A methionine on one of the target's helices lies amid the site, with hydrophobic, polar and positively charged side chains around it. The target is a bacterial CBS domain-containing protein, and the binder is a helical minibinder of 94 residues.

Target sequence: MNIAYFLLPKSRTAYLYDDYTVRQGLEKMRYHGYAAIPVISRDGKYVGTVSEGDFLWSLLSDEGGRRATRSLKDLEKLRVRDIFCEDNAPPVGITVSMEELLTSAMNQNFVPVVDDLENFIGIITRKDIIRYFAEQQNPSAATQRMRKIV

Starting binder sequence: SSFAEIEEAMEEAEEALEEAGEKLSKEEKAKIFAKAVLFVIVEILSDKEDSVDEKEEEMEFLIRLKRRIMRRVGLSNKLVLKELAEELKKFFGQ

Structure prediction before any mutation:
């Protein structure tokens, strides 16, 4: 399988560095309007994916007082690498299968792609995975289901 | 597909899992649920009347509904994803 067809390369992908402050990260996400964005290290390794929800939790706390006191001080010094609550966005290598990509799409909005040295090389979006499978759809099978009239 | 059809199919799966109760292991329940999720995935992908944008919206709805049901019935995300990967491999890899 050739993932080059689906890959949105790093050069065309918005991403954050893990050493950005929370403020810097939020500003970049807001500028691009992204709900989630990949995070890389300064040497180009994939670190994780952060969502708007992750930023929200770093700014606000459901527990109020205890987290509010610590959160206010820490938010001015927190880095993007410090705010990953749960990392459910594992990367894939360049030999990934399309069914593995579809599985990942059921868990994440995009799938980060890394090379053999774990360098971040881009993403594959859920939309592109859906398009692939929709275009691969066997017309006979789809027609059979839709043509089951009365 | 429509959001109502997706909801109906997933609610039927939830009812089946609740009816099974403790008769089935968590692994067996996850496999049954993953098959229902696969069925809906295939229905979404095979619908010739929907645009790619509409299919993406339906998939997002399925994902949210899947999570909600998993919480209600006590199924772990890792176990369901493992079973779903196996079902997708059977359907598309053969």
């Amino acid at each position: 399988m050739n993932i080059a067809y689906f890959l949105l390369p790093k050069s065309r992908t918005a991403y954050l560095y893990d050493d950005y402050t929370v403020r810097q990260g939020l500003e970049k996400m807001r500028y691009h309007g992204y709900a989630a964005i990949p995070v890389i290290s300064r040497d180009g390794k994939y670190v994780g994916t952060v969502s708007e929800g992750d930023f929200l939790w770093s700014l606000l706390s459901d527990e109020g007082g205890r987290r509010a006191t610590r959160s206010l001080k820490d938010l001015e010094k927190l880095r993007v690498r410090d705010i990953f609550c749960e990392d459910n966005a594992p990367p894939v290598g360049i030999t990934v299968s399309m069914e593995e990509l579809l599985t990942s799409a059921m868990n994440q909005n995009f799938v980060p792609v890394v090379d053999d040295l774990e360098n971040f090389i881009g993403i594959i979006t859920r939309k592109d995975i859906i398009r692939y499978f929709a275009e691969q759809q066997n017309p006979s099978a789809a027609t059979q289901r839709m043509r089951k009239i009365v | 597909s429509s959001f109502a059809e997706i909801e109906e199919a997933m609610e039927e799966a939830e009812e089946a899992l609740e009816e099974a109760g403790e008769k089935l292991s968590k692994e067996e329940k996850a496999k049954i649920f993953a098959k229902a999720v696969l069925f809906v995935i295939v229905e979404i992908l095979s619908d010739k009347e929907d645009s790619v944008d509409e299919k993406e919206e339906e998939m997002e709805f399925l994902i949210r509904l899947k999570r909600r049901i998993m919480r209600r019935v006590g199924l772990s995300n890792k176990l369901v994803l493992k079973e779903l990967a196996e079902e997708l491999k059977k359907f598309f890899g053969q």

All structures and effects on binding described here are computed predictions, not laboratory measurements. Each trial edits the binder and is compared with the baseline, the best design up to that point. The methionine is target Met106.

What is your best estimate: does p.Leu45Asn strengthen, weaken or preserve binding?

Prediction: Weakens it greatly, by this estimate. On binder helix 2, Leu45 rests against target Ile130 and Phe133. With asparagine there, the binder cannot be placed with confidence. A polar amide probably makes a poor partner for these two hydrophobic side chains. The starting design remains the baseline.

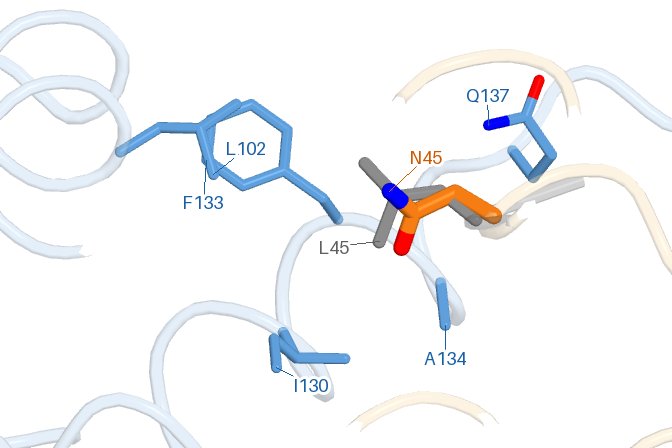
The p.Leu45Asn variant is laid onto the earlier pose, with the old side chain gray, the new one orange, and target residues, including Ile130 and Phe133, blue. In every panel, a dashed line is a polar contact in that particular model; a bond that most other predictions lack is treated as absent in the text.

How would you characterise the binding outcome of p.Met59Phe?

Prediction: Improved binding. Met59, on binder helix 3, touches target Met106 and Ile130. Phenylalanine keeps both and also reaches target Leu102, while binder Lys66 gains contact with target Met106. The broad, rigid ring plausibly fills this hydrophobic patch better than a flexible chain does. The edit joins the baseline.

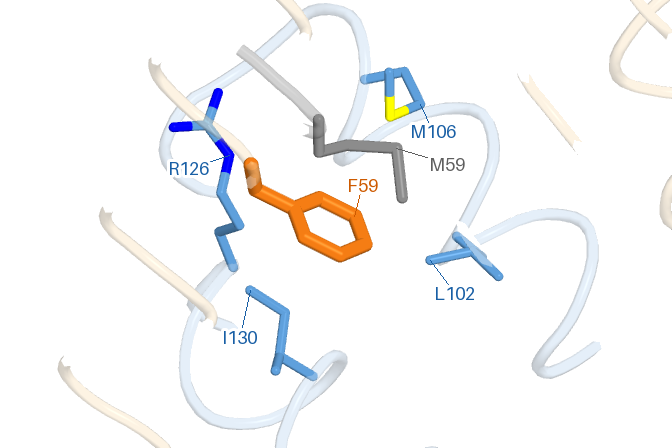
The p.Met59Phe edit is shown with target Leu102, Met106, Arg126 and Ile130.

Could p.Phe91Leu cost the binder some of its grip on the target?

Prediction: Yes, the modelled grip loosens. Phe91, on binder helix 4, lies against target Met146. Leucine retains that contact and adds target Arg145, but neighbouring binder Phe92 loses target Leu102. That loss may contribute, although the contacts alone do not settle the cause. Phe91 stays.

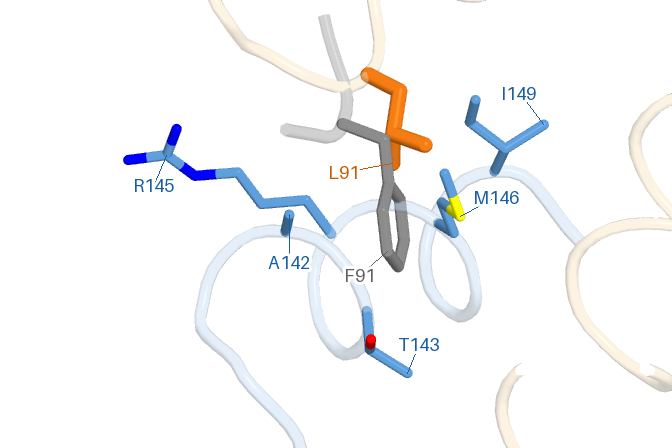
The p.Phe91Leu edit appears beside target Arg145, Met146 and Ile149.

Does p.Glu60Trp do anything to binding at all?

Prediction: Yes, it is expected to weaken it. Glu60, on binder helix 3, forms a salt bridge with target Arg126. Tryptophan only grazes that arginine and target Asn109. Binder Ile63 gains contact with the arginine, but this apparently cannot replace a pair of opposite charges. The edit is dropped.

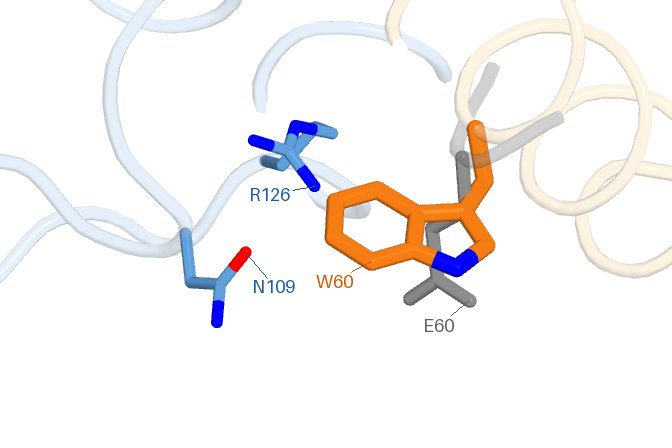
The p.Glu60Trp edit is drawn with target Asn109 and Arg126.

Would you estimate that p.Ala85Asn strengthens, weakens or preserves binding?

Prediction: Strengthens, by this estimate. Ala85, on binder helix 4, touches target Thr103. Asparagine keeps the contact and adds a hydrogen bond, and binder Leu81 now meets the same threonine. The likely benefit is an amide that can pair with a hydroxyl, as a methyl group cannot. Binder Phe92 again loses target Leu102, so that loss need not spoil a design. The edit is carried forward.

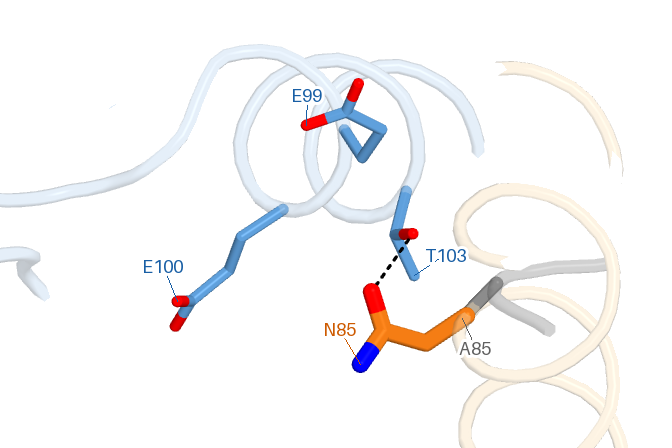
The p.Ala85Asn edit is shown near target Glu99, Glu100 and Thr103.

How would you describe binding after p.Ile63Gln?

Prediction: Impaired binding. Ile63, on binder helix 3, sits against target Met106 and Arg126. Glutamine touches target Met106 and Asn107, and forms hydrogen bonds to the target's Asn107 backbone and Arg126. Binder Ser46 also gains target Pro139. The added contacts do not explain the decline; perhaps they fail to repay the cost of removing water from an amide and giving up a hydrophobic side chain. The baseline keeps Ile63.

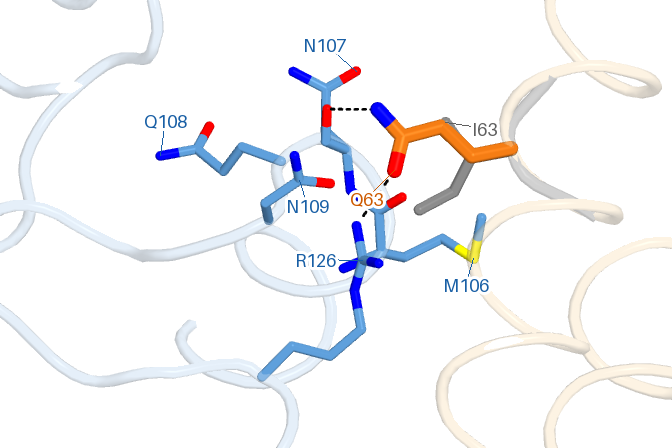
For p.Ile63Gln, the old binder is laid onto the new pose near target Met106, Asn107 and Arg126.

Might p.Ser46Asn cost the binder any grip?

Prediction: No, the modelled grip stays about as before. Ser46, on binder helix 2, only brushes target Gln137, and asparagine makes similarly faint contact with target Gln137 and Asn138. Binder Leu45 loses target Ile130 without an evident penalty. Position 46 seems peripheral enough to accept either small polar residue. The edit is not retained.

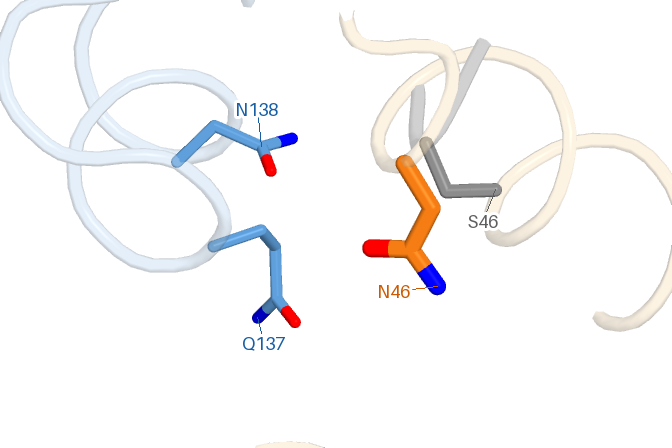
The p.Ser46Asn edit appears with target Gln137 and Asn138.

Does p.Asn77Ser make any difference to binding?

Prediction: Yes, it weakens computed binding. Asn77, on binder helix 4, forms a hydrogen bond with target Asn107, which serine scarcely reaches. Serine can make hydrogen bonds too, but it is probably too short to span this gap. Asn77 stays in the baseline.

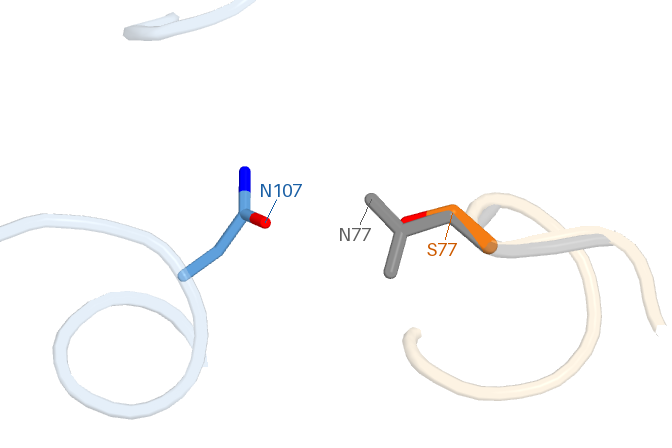
For p.Asn77Ser, the old binder is superimposed on the new pose beside target Asn107.

By your best estimate, is binding strengthened, weakened or preserved by p.Ile41Arg?

Prediction: Greatly weakened, by this estimate. Ile41, on binder helix 2, presses against target Met106. The arginine variant has no reliable placement, so its contacts are unknown. A long, charged side chain is presumably hard to accommodate against the nonpolar methionine. The edit is discarded.

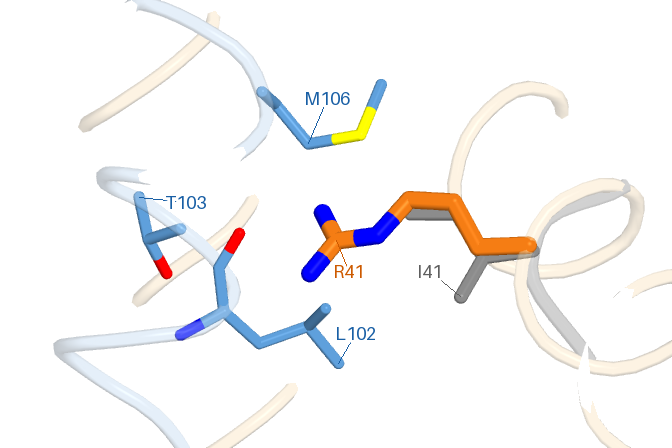
The p.Ile41Arg variant is laid onto the earlier pose near target Leu102, Thr103 and Met106.

How would you characterise the outcome of p.Leu62Ala + p.Leu84Val?

Prediction: Improved binding. Both leucines, on binder helices 3 and 4 respectively, contact target Met106. Ala62 still does, whereas Val84 only skims target Thr103. Elsewhere, binder Val37, Leu38 and Val52 gain target Met106, Ile149 and Ile130, in that order, while binder Lys55, Glu56 and Phe59 lose target Ala134, Ile130 and Leu102. Smaller side chains may let the helices settle differently around the methionine, but this trial cannot credit either edit alone. Both enter the baseline.

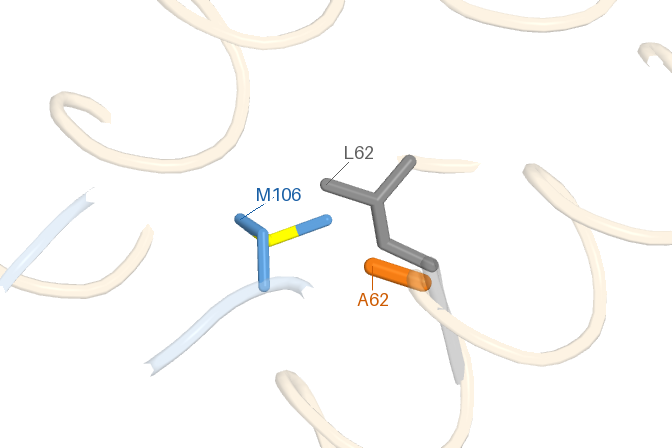
The p.Leu62Ala edit is shown with target Met106.

Could p.Phe39Ala loosen the binder's hold?

Prediction: No, the expected hold is much the same. At this position on binder helix 2, neither residue contacts the target consistently, which probably explains why removing a whole ring matters so little. Binder Leu38 and Phe91 both lose target Ile149 at no clear cost. The baseline keeps Phe39.

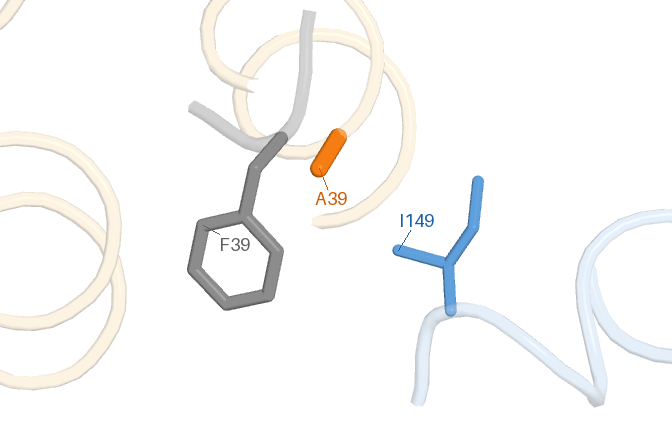
The p.Phe39Ala edit is drawn with target Ile149.

Does p.Phe39Ala + p.Ile63Gln affect binding at all?

Prediction: Yes, it weakens modelled binding severely. In the baseline, binder Phe39 has no lasting target contact and Ile63 touches target Met106. The double variant cannot be confidently positioned. Since p.Phe39Ala alone is about neutral and p.Ile63Gln harms an earlier baseline, the glutamine is the likelier cause, though a joint effect is possible. Neither edit is kept.

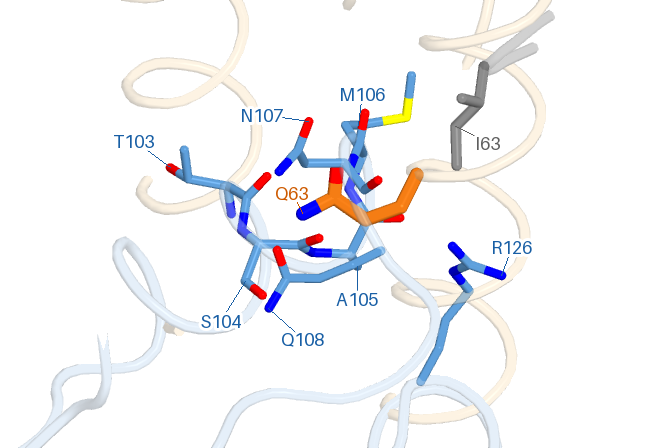
The p.Ile63Gln edit is shown with the variant laid onto the earlier pose, near target Met106, Asn107 and Arg126.

Would you expect p.Glu56Asp to strengthen, weaken or preserve binding?

Prediction: Weakens it greatly, by this estimate. Glu56, on binder helix 3, lies against target Arg126 and Lys127 and forms a salt bridge with the arginine. Aspartate keeps the salt bridge and the lysine contact, but the binder moves. Its Leu38 trades target Ile149 for Met146, its Val42 gains target Thr143, and its Phe59 and Ala62 lose target Ala105 and Met106, respectively. Aspartate is one carbon shorter, so holding the charge pair may pull the binder out of its hydrophobic seat. Glu56 stays.

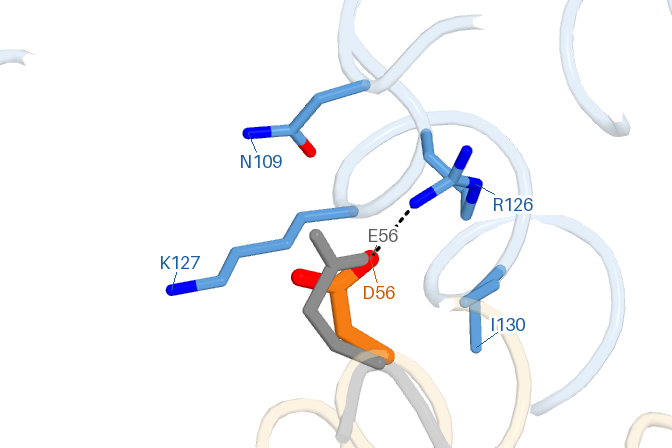
The p.Glu56Asp edit appears with target Asn109, Arg126, Lys127 and Ile130.

How would you characterise the outcome of p.Ile63Gln alone on the present baseline?

Prediction: Severely impaired binding. Binder Ile63 touches target Met106, but glutamine finds no steady partner. The binder shifts, and its Leu38, Val52 and Phe59 lose target Ile149, Ile130 and Ala105, respectively. A large decline therefore does not require p.Phe39Ala. The same edit costs more here than earlier, perhaps because the binder depends more on Ile63 once positions 62 and 84 are smaller. The baseline stands.

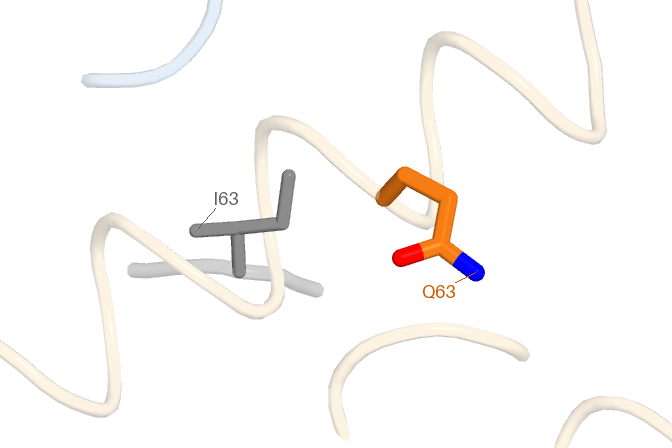
For p.Ile63Gln, the old binder is laid onto the new pose, with no target residue near enough to draw.

Could p.Phe91Val cost the binder some grip?

Prediction: No, the computed grip stays about the same. Binder Phe91 now contacts target Arg145, Met146 and Ile149. Valine keeps all three and adds a backbone hydrogen bond to the arginine. Binder Leu38 gains target Val150, and binder Val42 and Ser46 engage target Arg147, while binder Gln94 loses its hydrogen bond to target Glu99. These gains may offset the missing ring in a way leucine does not on the earlier baseline. The edit is not carried forward.

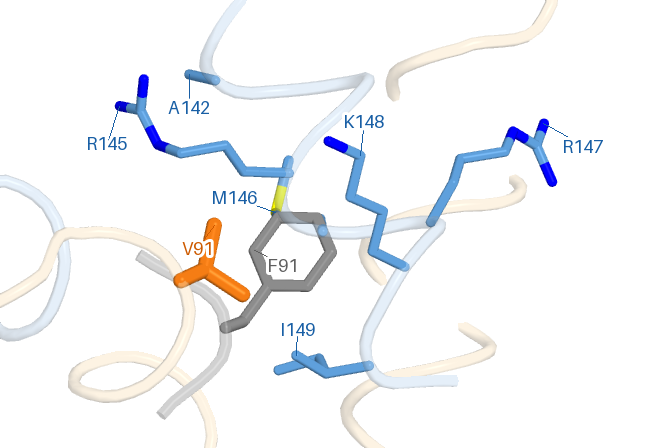
The p.Phe91Val edit is shown with target Arg145, Met146, Arg147 and Ile149.

Does p.Ala62Leu do anything to binding?

Prediction: Yes, it is expected to weaken it. Either residue on binder helix 3 touches target Met106. With leucine back, binder Lys55, Glu56 and Phe59 regain their former partners, but binder Val37, Val52 and Glu56 lose target Met106, Ile130 and Arg126, respectively. Because Val84 is unchanged, this trial isolates a benefit of alanine in that setting, probably the room it leaves around the methionine. The separate effect of p.Leu84Val is unknown. Ala62 stays.

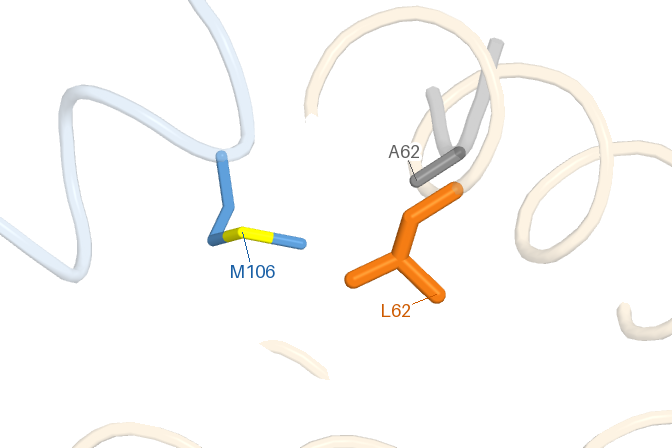
The p.Ala62Leu edit is drawn with target Met106.

The best design overall carries p.Met59Phe + p.Leu62Ala + p.Leu84Val + p.Ala85Asn. It is predicted to be far better than the start, and its interface is modelled with confidence.

Final binder sequence: SSFAEIEEAMEEAEEALEEAGEKLSKEEKAKIFAKAVLFVIVEILSDKEDSVDEKEEEFEFAIRLKRRIMRRVGLSNKLVLKEVNEELKKFFGQ

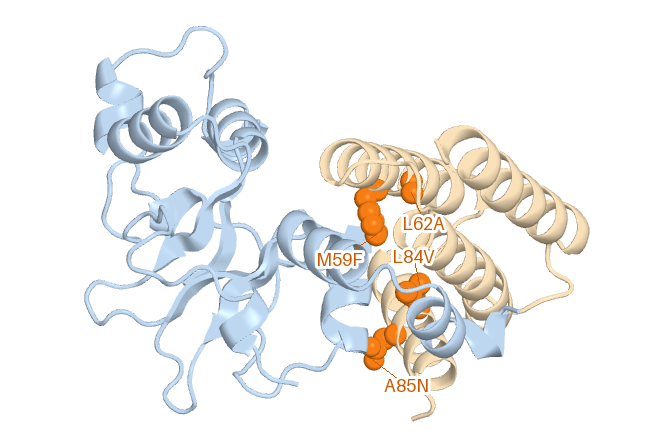
The whole final complex shows the target pale blue, the binder pale orange, and the side chains that differ from the start as orange spheres.

For this target, the predictions favour a hydrophobic binder face over target Met106, Ile130 and Phe133: aliphatic side chains at binder positions 41, 45 and 63, an aromatic ring at 59, and a small alanine at 62 alongside Val84. Around that face they favour polar groups with enough reach: glutamates at 56 and 60 for target Arg126, and asparagines at 77 and 85 for target Asn107 and Thr103. Binder positions 39 and 46 tolerate the single edits tried, and 91 gives mixed results without its ring. The predictions argue against polar or charged residues at 41, 45 and 63, shorter side chains at 56 and 77, added bulk at 62, and trading the charge at 60 for a large ring.